# Mutating an antibody Fv against a predicted transcriptional regulator from Eggerthellaceae

The target was a predicted transcriptional regulator from Eggerthellaceae, or possibly one domain of it: MDIRKALGLRIKELREERDLPQRAFAEASGLDRSYLAAIENGQINVGIKTVERIAAGFGISVEQLFKGI

The starting Fv, with heavy (HC) and light (LC) chains each numbered sequentially: VH: QVQLVQSGAEVKKPGASVKVSCKASGYKLNIPVYHWVRQAPGQGLEWMGRIHDGISHTKYAPRLQDRVTMTRDTSTSTVYMELSSLRSEDTAVYYCAREELPYGLAYWGQGTTVTVSS VL: DVVMTQSPLSLPVTLGQPASISCKSSQSLPKSSGHNHLHWFQQRPGQSPRRLIYKISNRDSGVPDRFSGSGSGTDFTLKISRVEAEDVGVYYCMQRVSGLRTFGQGTRLEIK

Predicted structure:
């Protein structure tokens, strides 16, 4: 699986397990909702700072964000 | 390390309300999800609902949605569960639990015994 | 409402022997496999529940490797390869469906 798709699915999994709407998580993470949607769909080659921001939004480490990828 | 400390035991009469608190320590800056789960004497676990600390987003079990309210106080890192119109069958231990990851209820409070008797 | 059905409800086991607990969901989830998360909890006598296995088969920190989880779709299993005295307690499965969490009835594991 493409790494962008694998990460996108992981982010969507983490968000949906916590019952977080995309808009709510995007706001908490300082991201545009449409950008988060593109990330979750595997359409973005995200920079490391964006990865760090997403992990911080979940309250987890970058290592934990990539668990199972 | 996350620790969840709940308020003390309560004795209530039928028709009253009870409000149980759950205070988190070791709290990180994030959007934690807190769940409430109860267990009647000798019975299994019953999920009551969940609340996010940091956004106004709640979901309640359909059987309880007319009687349960979950709230938060962000200044004290505390979440609350209030159950109204108490009946004897509401006698239970009430647990709060927290998700750290999408892995369901990783950390549990010590439980709060609520006894409803006439 | 989703019903999670565990079997058996009571499981007497001889020390050192294997144990197996079944959990079945009344409803197949329409979402991708990443949304069909099933978790197992252990509640020792007089204690709060403790997460044992998350996401079907992943052991939590400090959980011995004699515990394993498996399954897919609507059918899930918790196995203990060799039961020890400390394993006495009630085991619950739990699944998320449409934002709701549903526990199984519990399986009481006893040493006979």
């Amino acid at each position: 699986m493409d790494i962008r798709k694998a990460l996108g699915l992981r982010i969507k999994e983490l968000r949906e397990e916590r019952d977080l709407p995309q808009r709510a998580f995007a706001e908490a993470s300082g991201l545009d909702r449409s950008y988060l949607a593109a990330i979750e769909n595997g359409q973005i080659n995200v920079g490391i700072k964006t990865v760090e921001r997403i992990a911080a939004g979940f309250g987890i480490s970058v290592e934990q964000l990539f668990k199972g990828i | 390390q996350v620790q969840l400390v709940q308020s003390g035991a309560e004795v209530k009469k039928p028709g009253a309300s009870v409000k149980v608190s759950c205070k988190a320590s070791g709290y990180k800056l994030n959007i934690p999800v807190y769940h409430w789960v109860r267990q009647a004497p000798g019975q299994g676990l019953e999920w009551m609902g969940r609340i996010h600390d940091g956004i106004s987003h709640t979901k309640y079990a359909p059987r309880l949605q007319d009687r349960v309210t979950m709230t938060r106080d962000t200044s004290t890192s505390t979440v609350y569960m209030e159950l109204s119109s108490l009946r004897s069958e509401d006698t239970a231990v009430y647990y709060c639990a927290r998700e750290e990851l999408p892995y369901g209820l990783a950390y549990w409070g010590q439980g709060t015994t609520v006894t409803v008797s006439s | 409402d989703v019903v999670m059905t565990q079997s058996p409800l009571s499981l007497p086991v001889t020390l050192g022997q294997p144990a197996s607990i079944s959990c079945k969901s009344s409803q197949s989830l329409p979402k991708s496999s990443g949304h069909n998360h099933l978790h197992w909890f252990q509640q020792r006598p007089g204690q709060s529940p403790r997460r044992l296995i998350y996401k079907i088969s992943n052991r939590d920190s400090g959980v011995p490797d004699r515990f394993s989880g498996s399954g897919s779709g609507t059918d899930f299993t918790l196995k203990i390869s060799r039961v020890e005295a400390e394993d006495v307690g009630v085991y619950y499965c739990m699944q998320r469906v449409s934002g709701l969490r549903t526990f199984g009835q519990g399986t009481r594991l006893e040493i006979k």

All structures and binding effects here were predicted by computation, and none was measured experimentally.

## Round 1: LC H35→N

LC H35→N, in CDR-L1, left predicted binding essentially unchanged. It exchanged an imidazole ring for a smaller polar amide, but neither version had a reliable pose from which to read contacts. The starting design remained the current lead.

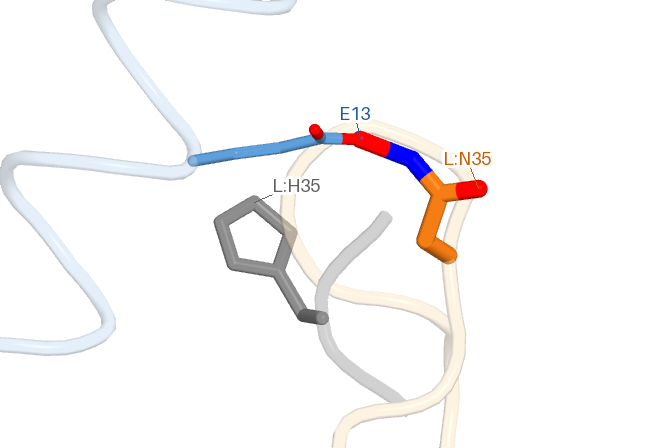
LC H35→N near target E13, with the old binder overlaid on the new pose (old side chain gray, new orange, target residues blue). In every panel, a dashed line is a polar contact in that particular model; only those that persist from model to model count as bonds in the text.

## Round 2: HC R50→P and LC R101→L

With HC R50→P in CDR-H2 and LC R101→L in CDR-L3, computed binding went down. Removing two positive charges may have been costly against the target's acidic residues, although the poses were too uncertain to confirm that. Both arginines stayed.

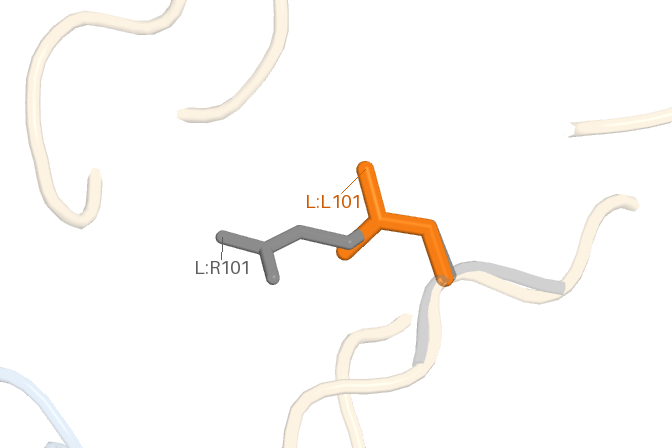
LC R101→L, with the old binder overlaid on the new pose and no target residue near enough to draw.

## Round 3: HC N30→L and LC S33→K

Pairing HC N30→L in CDR-H1 with LC S33→K in CDR-L1 left predicted binding about the same. Unlike the current lead, this variant had interpretable contacts: the leucine rested against target A56 and G57, while the lysine found no consistent partner. The pair was not carried forward.

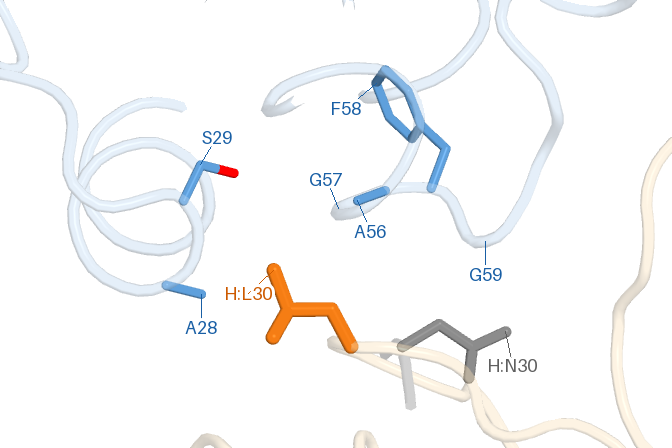
HC N30→L with target A28, S29 and A56 through G59.

## Round 4: HC P102→G and LC G99→P

Predicted binding was weaker after HC P102→G and LC G99→P. These mutations would be expected to loosen CDR-H3 and stiffen CDR-L3, respectively, but without a dependable pose the cause remained unclear. Both were dropped.

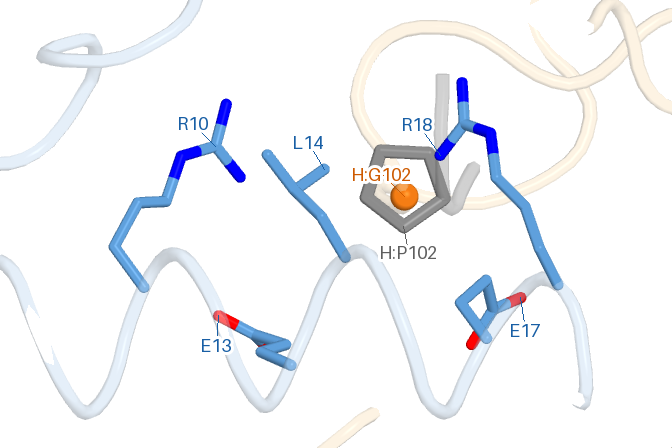
HC P102→G with target R10, E13, L14, E17 and R18.

## Round 5: LC G99→H and LC R101→V

The CDR-L3 mutations LC G99→H and LC R101→V reduced predicted binding and were discarded. One added bulk at a flexible position, and the other replaced a long cation with a short hydrophobe. As in round 2, losing LC R101 accompanied a decline, but the second mutation and an uncertain pose prevented assigning blame.

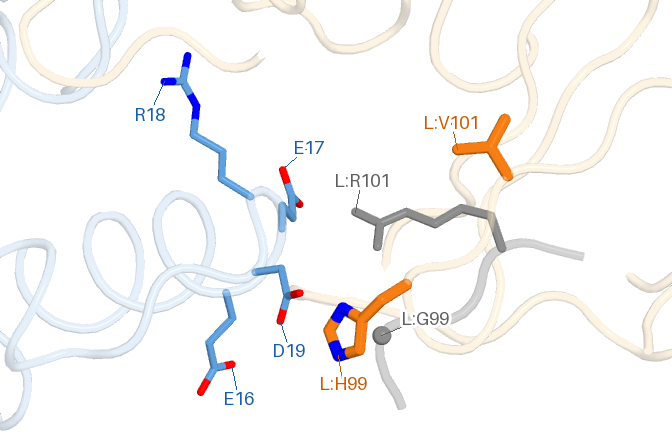
LC G99→H and LC R101→V with target E16 through D19.

## Round 6: HC L101→E and LC G34→M

When HC L101→E in CDR-H3 was combined with LC G34→M in CDR-L1, computed binding went down. No trustworthy contacts emerged to distinguish the effect of the new negative charge from that of the bulkier methionine. The current lead stood.

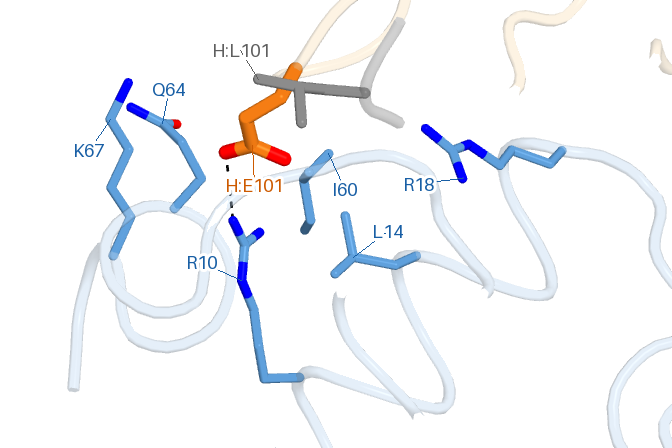
HC L101→E with target R10, L14, R18, I60, Q64 and K67.

## Round 7: LC R96→E

On its own, LC R96→E in CDR-L3 made predicted binding weaker, so the arginine was retained. The charge reversal plausibly brought repulsion from target E16, E17 and D19, though neither design was placed with confidence.

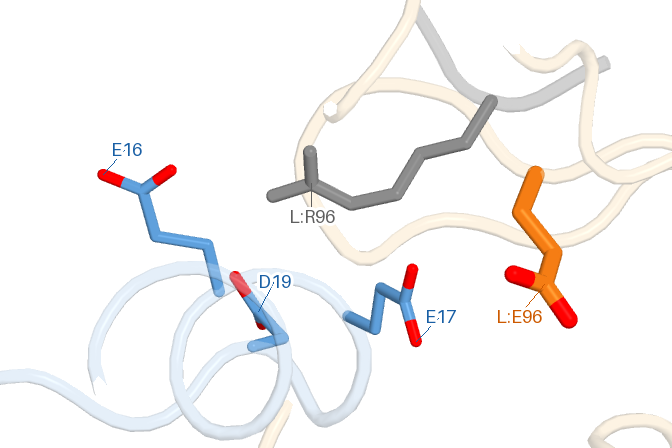
LC R96→E with target E16, E17 and D19.

## Round 8: HC E99→D and HC L101→H

HC E99→D and HC L101→H, both in CDR-H3, improved predicted binding. Where the earlier pose had been uncertain, the shorter acid HC D99 now formed a salt bridge with target R18. HC H101 lay against target I60 and hydrogen-bonded to the backbone of target G59, something a leucine side chain cannot do. Either mutation or both could have produced the gain, and the pair became the current lead.

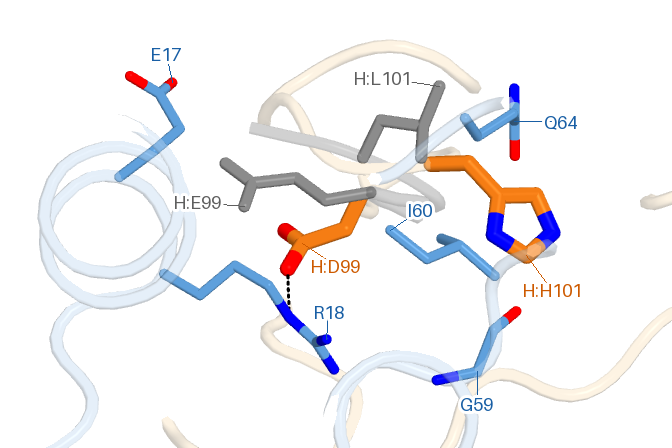
HC L101→H and HC E99→D with target E17, R18, G59, I60 and Q64.

## Round 9: HC G104→D and LC G99→D

After HC G104→D in CDR-H3 and LC G99→D in CDR-L3, predicted binding was far weaker. The backbone of HC G104 had hydrogen-bonded to target E17, and LC G99 had grazed target D19. With the aspartates, the complex lost its well-defined pose. Placing carboxylates beside target acids probably caused repulsion, and the glycines may also have been needed for their size or flexibility. Neither mutation was kept.

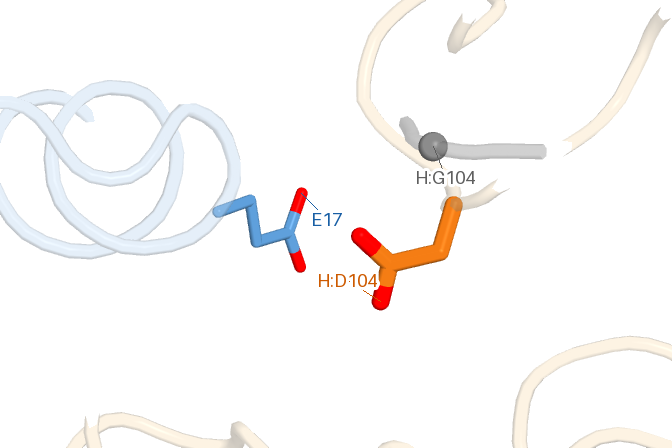
HC G104→D with target E17.

## Round 10: HC P102→L

The single CDR-H3 mutation HC P102→L made predicted binding stronger and joined the current lead. Proline had contacted L14 on a target helix, whereas leucine reached both L14 and target loop residue I60. Next door, HC H101 gained a hydrogen bond from its backbone to target R18 and packing against target G59. The longer hydrophobic side chain likely filled this patch better, and releasing the proline ring may have let the loop settle.

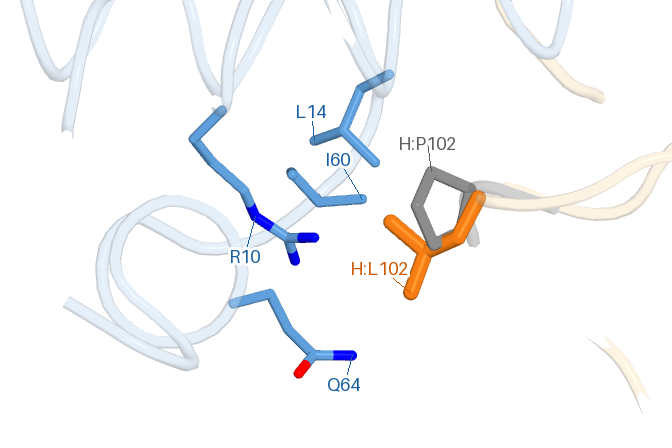
HC P102→L with target R10, L14, I60 and Q64.

## Round 11: HC G54→A and HC H57→Y

In CDR-H2, HC G54→A with HC H57→Y sent computed binding down. HC position 54 had no lasting target contact as either residue, and tyrosine leaned on target P21 just as histidine had. These contacts did not explain the loss, and the pair was set aside.

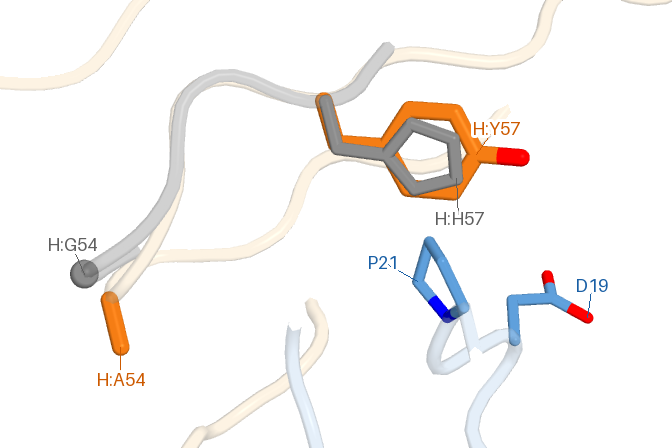
HC H57→Y and HC G54→A with target D19 and P21.

## Round 12: HC H52→F and HC L102→G

HC H52→F in CDR-H2 plus HC L102→G in CDR-H3 greatly reduced predicted binding. Phenylalanine kept the packing against target D19 and added L20, but could not reproduce histidine's hydrogen bonds to the backbone of target R18 and D19. Glycine gave up target L14 and I60, only brushing E17 and R18.

HC H101 also lost the contacts gained in round 10, while a close like-charge approach between LC K55 and target R10 disappeared. Lost hydrogen bonding and lost hydrophobic packing were both plausible causes, and the current lead stayed as it was.

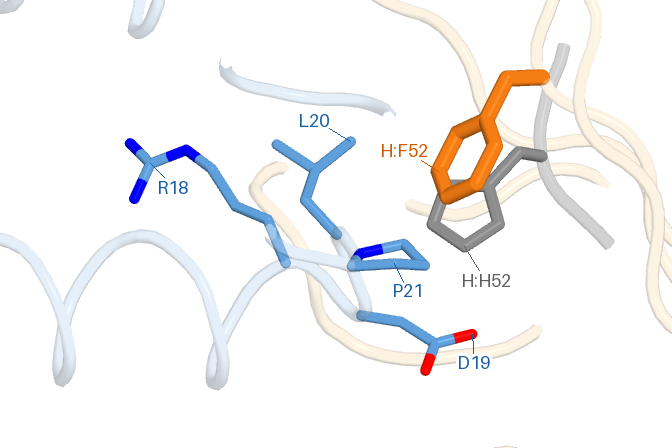
HC H52→F with target R18 through P21.

## Round 13: HC N30→L and LC H35→N

Computed binding went up with HC N30→L and LC H35→N, and both entered the current lead. HC N30 had hydrogen-bonded through its backbone to target R18 and also bonded to the backbone of target G57. Leucine instead sat against target A28, a suitably nonpolar partner. LC H35 had touched target K12 and E13, whereas asparagine made no persistent contact.

Since contacts were mostly lost, the gain had no obvious explanation. Both mutations had appeared in neutral variants in rounds 1 and 3, suggesting that their value depended on each other or on the altered CDR-H3.

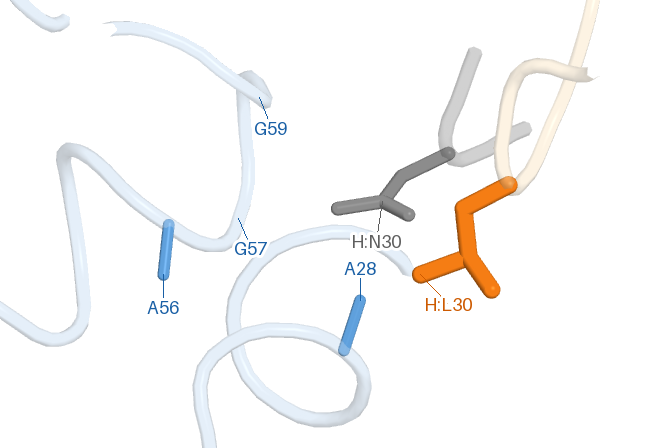
HC N30→L with target A28, A56, G57 and G59.

## Round 14: HC I31→A

Trimming a CDR-H1 side chain with HC I31→A gave weaker predicted binding. Isoleucine had nestled against target L20 while its backbone hydrogen-bonded to target R18, and alanine only skimmed both. HC L30 picked up a backbone hydrogen bond to R18, apparently too little to offset the missing hydrophobic contact. Isoleucine stayed.

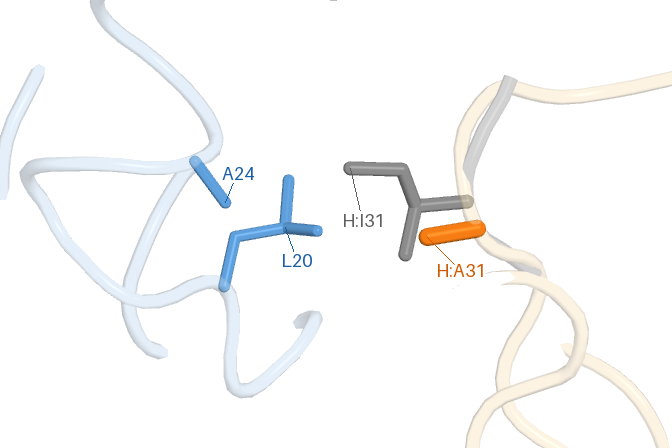
HC I31→A with target L20 and A24.

## Round 15: HC L102→I and LC Y54→H

Predicted binding was reduced by HC L102→I in CDR-H3 together with the framework mutation LC Y54→H. Isoleucine still reached target L14 and I60, but neighboring HC Y103 lost its packing against L14. Histidine gave up tyrosine's marginal contact with target K67. Isoleucine's branching near the backbone may have shifted the loop, though that effect was not isolated. Neither mutation was adopted.

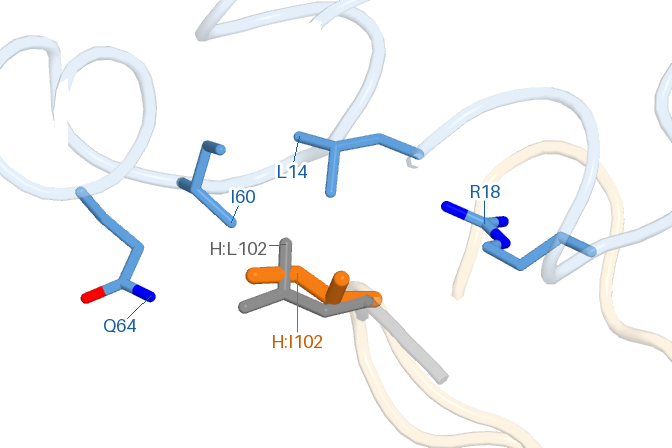
HC L102→I with target L14, R18, I60 and Q64.

## The resulting design

The best design came from round 13 and carried HC N30→L, HC E99→D, HC L101→H, HC P102→L and LC H35→N. Its predicted binding was far stronger than that of the starting Fv, with moderate confidence in the modelled interface.

Final sequence: VH: QVQLVQSGAEVKKPGASVKVSCKASGYKLLIPVYHWVRQAPGQGLEWMGRIHDGISHTKYAPRLQDRVTMTRDTSTSTVYMELSSLRSEDTAVYYCARDEHLYGLAYWGQGTTVTVSS VL: DVVMTQSPLSLPVTLGQPASISCKSSQSLPKSSGNNHLHWFQQRPGQSPRRLIYKISNRDSGVPDRFSGSGSGTDFTLKISRVEAEDVGVYYCMQRVSGLRTFGQGTRLEIK

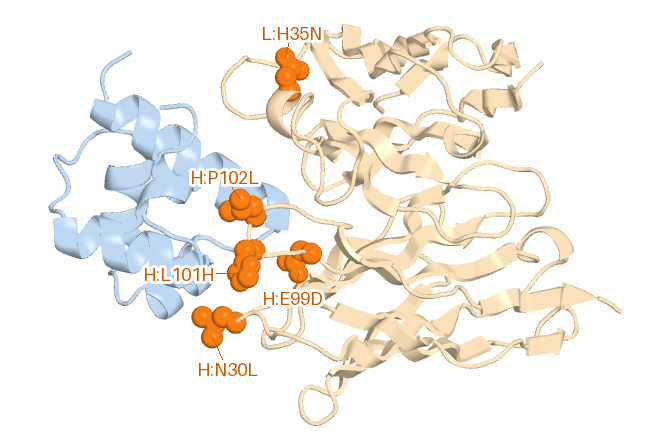
The whole final complex, with the target pale blue, the binder pale orange and side chains that differ from the start as orange spheres.

## What this target wants from a binder

The predictions favored substantial hydrophobic side chains on the target's nonpolar patches: HC L102 across L14 and I60, and HC I31 against L20. Single mutations supported both. HC L30 against target A28 and HC H101 against G59 and I60 were supported only as parts of pairs.

Around the target's acids, the models favored cations and hydrogen-bonding groups. HC R50, LC R96 and LC R101 formed salt bridges with target D19, and LC K55 with E13. LC H37, LC H39 and the HC G104 backbone hydrogen-bonded to target E17, and HC Y103 to R10 and E13. The acid HC D99 paired with target R18, while HC H52 and H57 bonded to the target backbone around D19.

The predictions argued against removing those arginines, adding acids near target E16, E17 and D19, shrinking HC I31 or L102, or making HC H52 nonpolar. Of these warnings, only LC R96→E and HC I31→A were tested alone.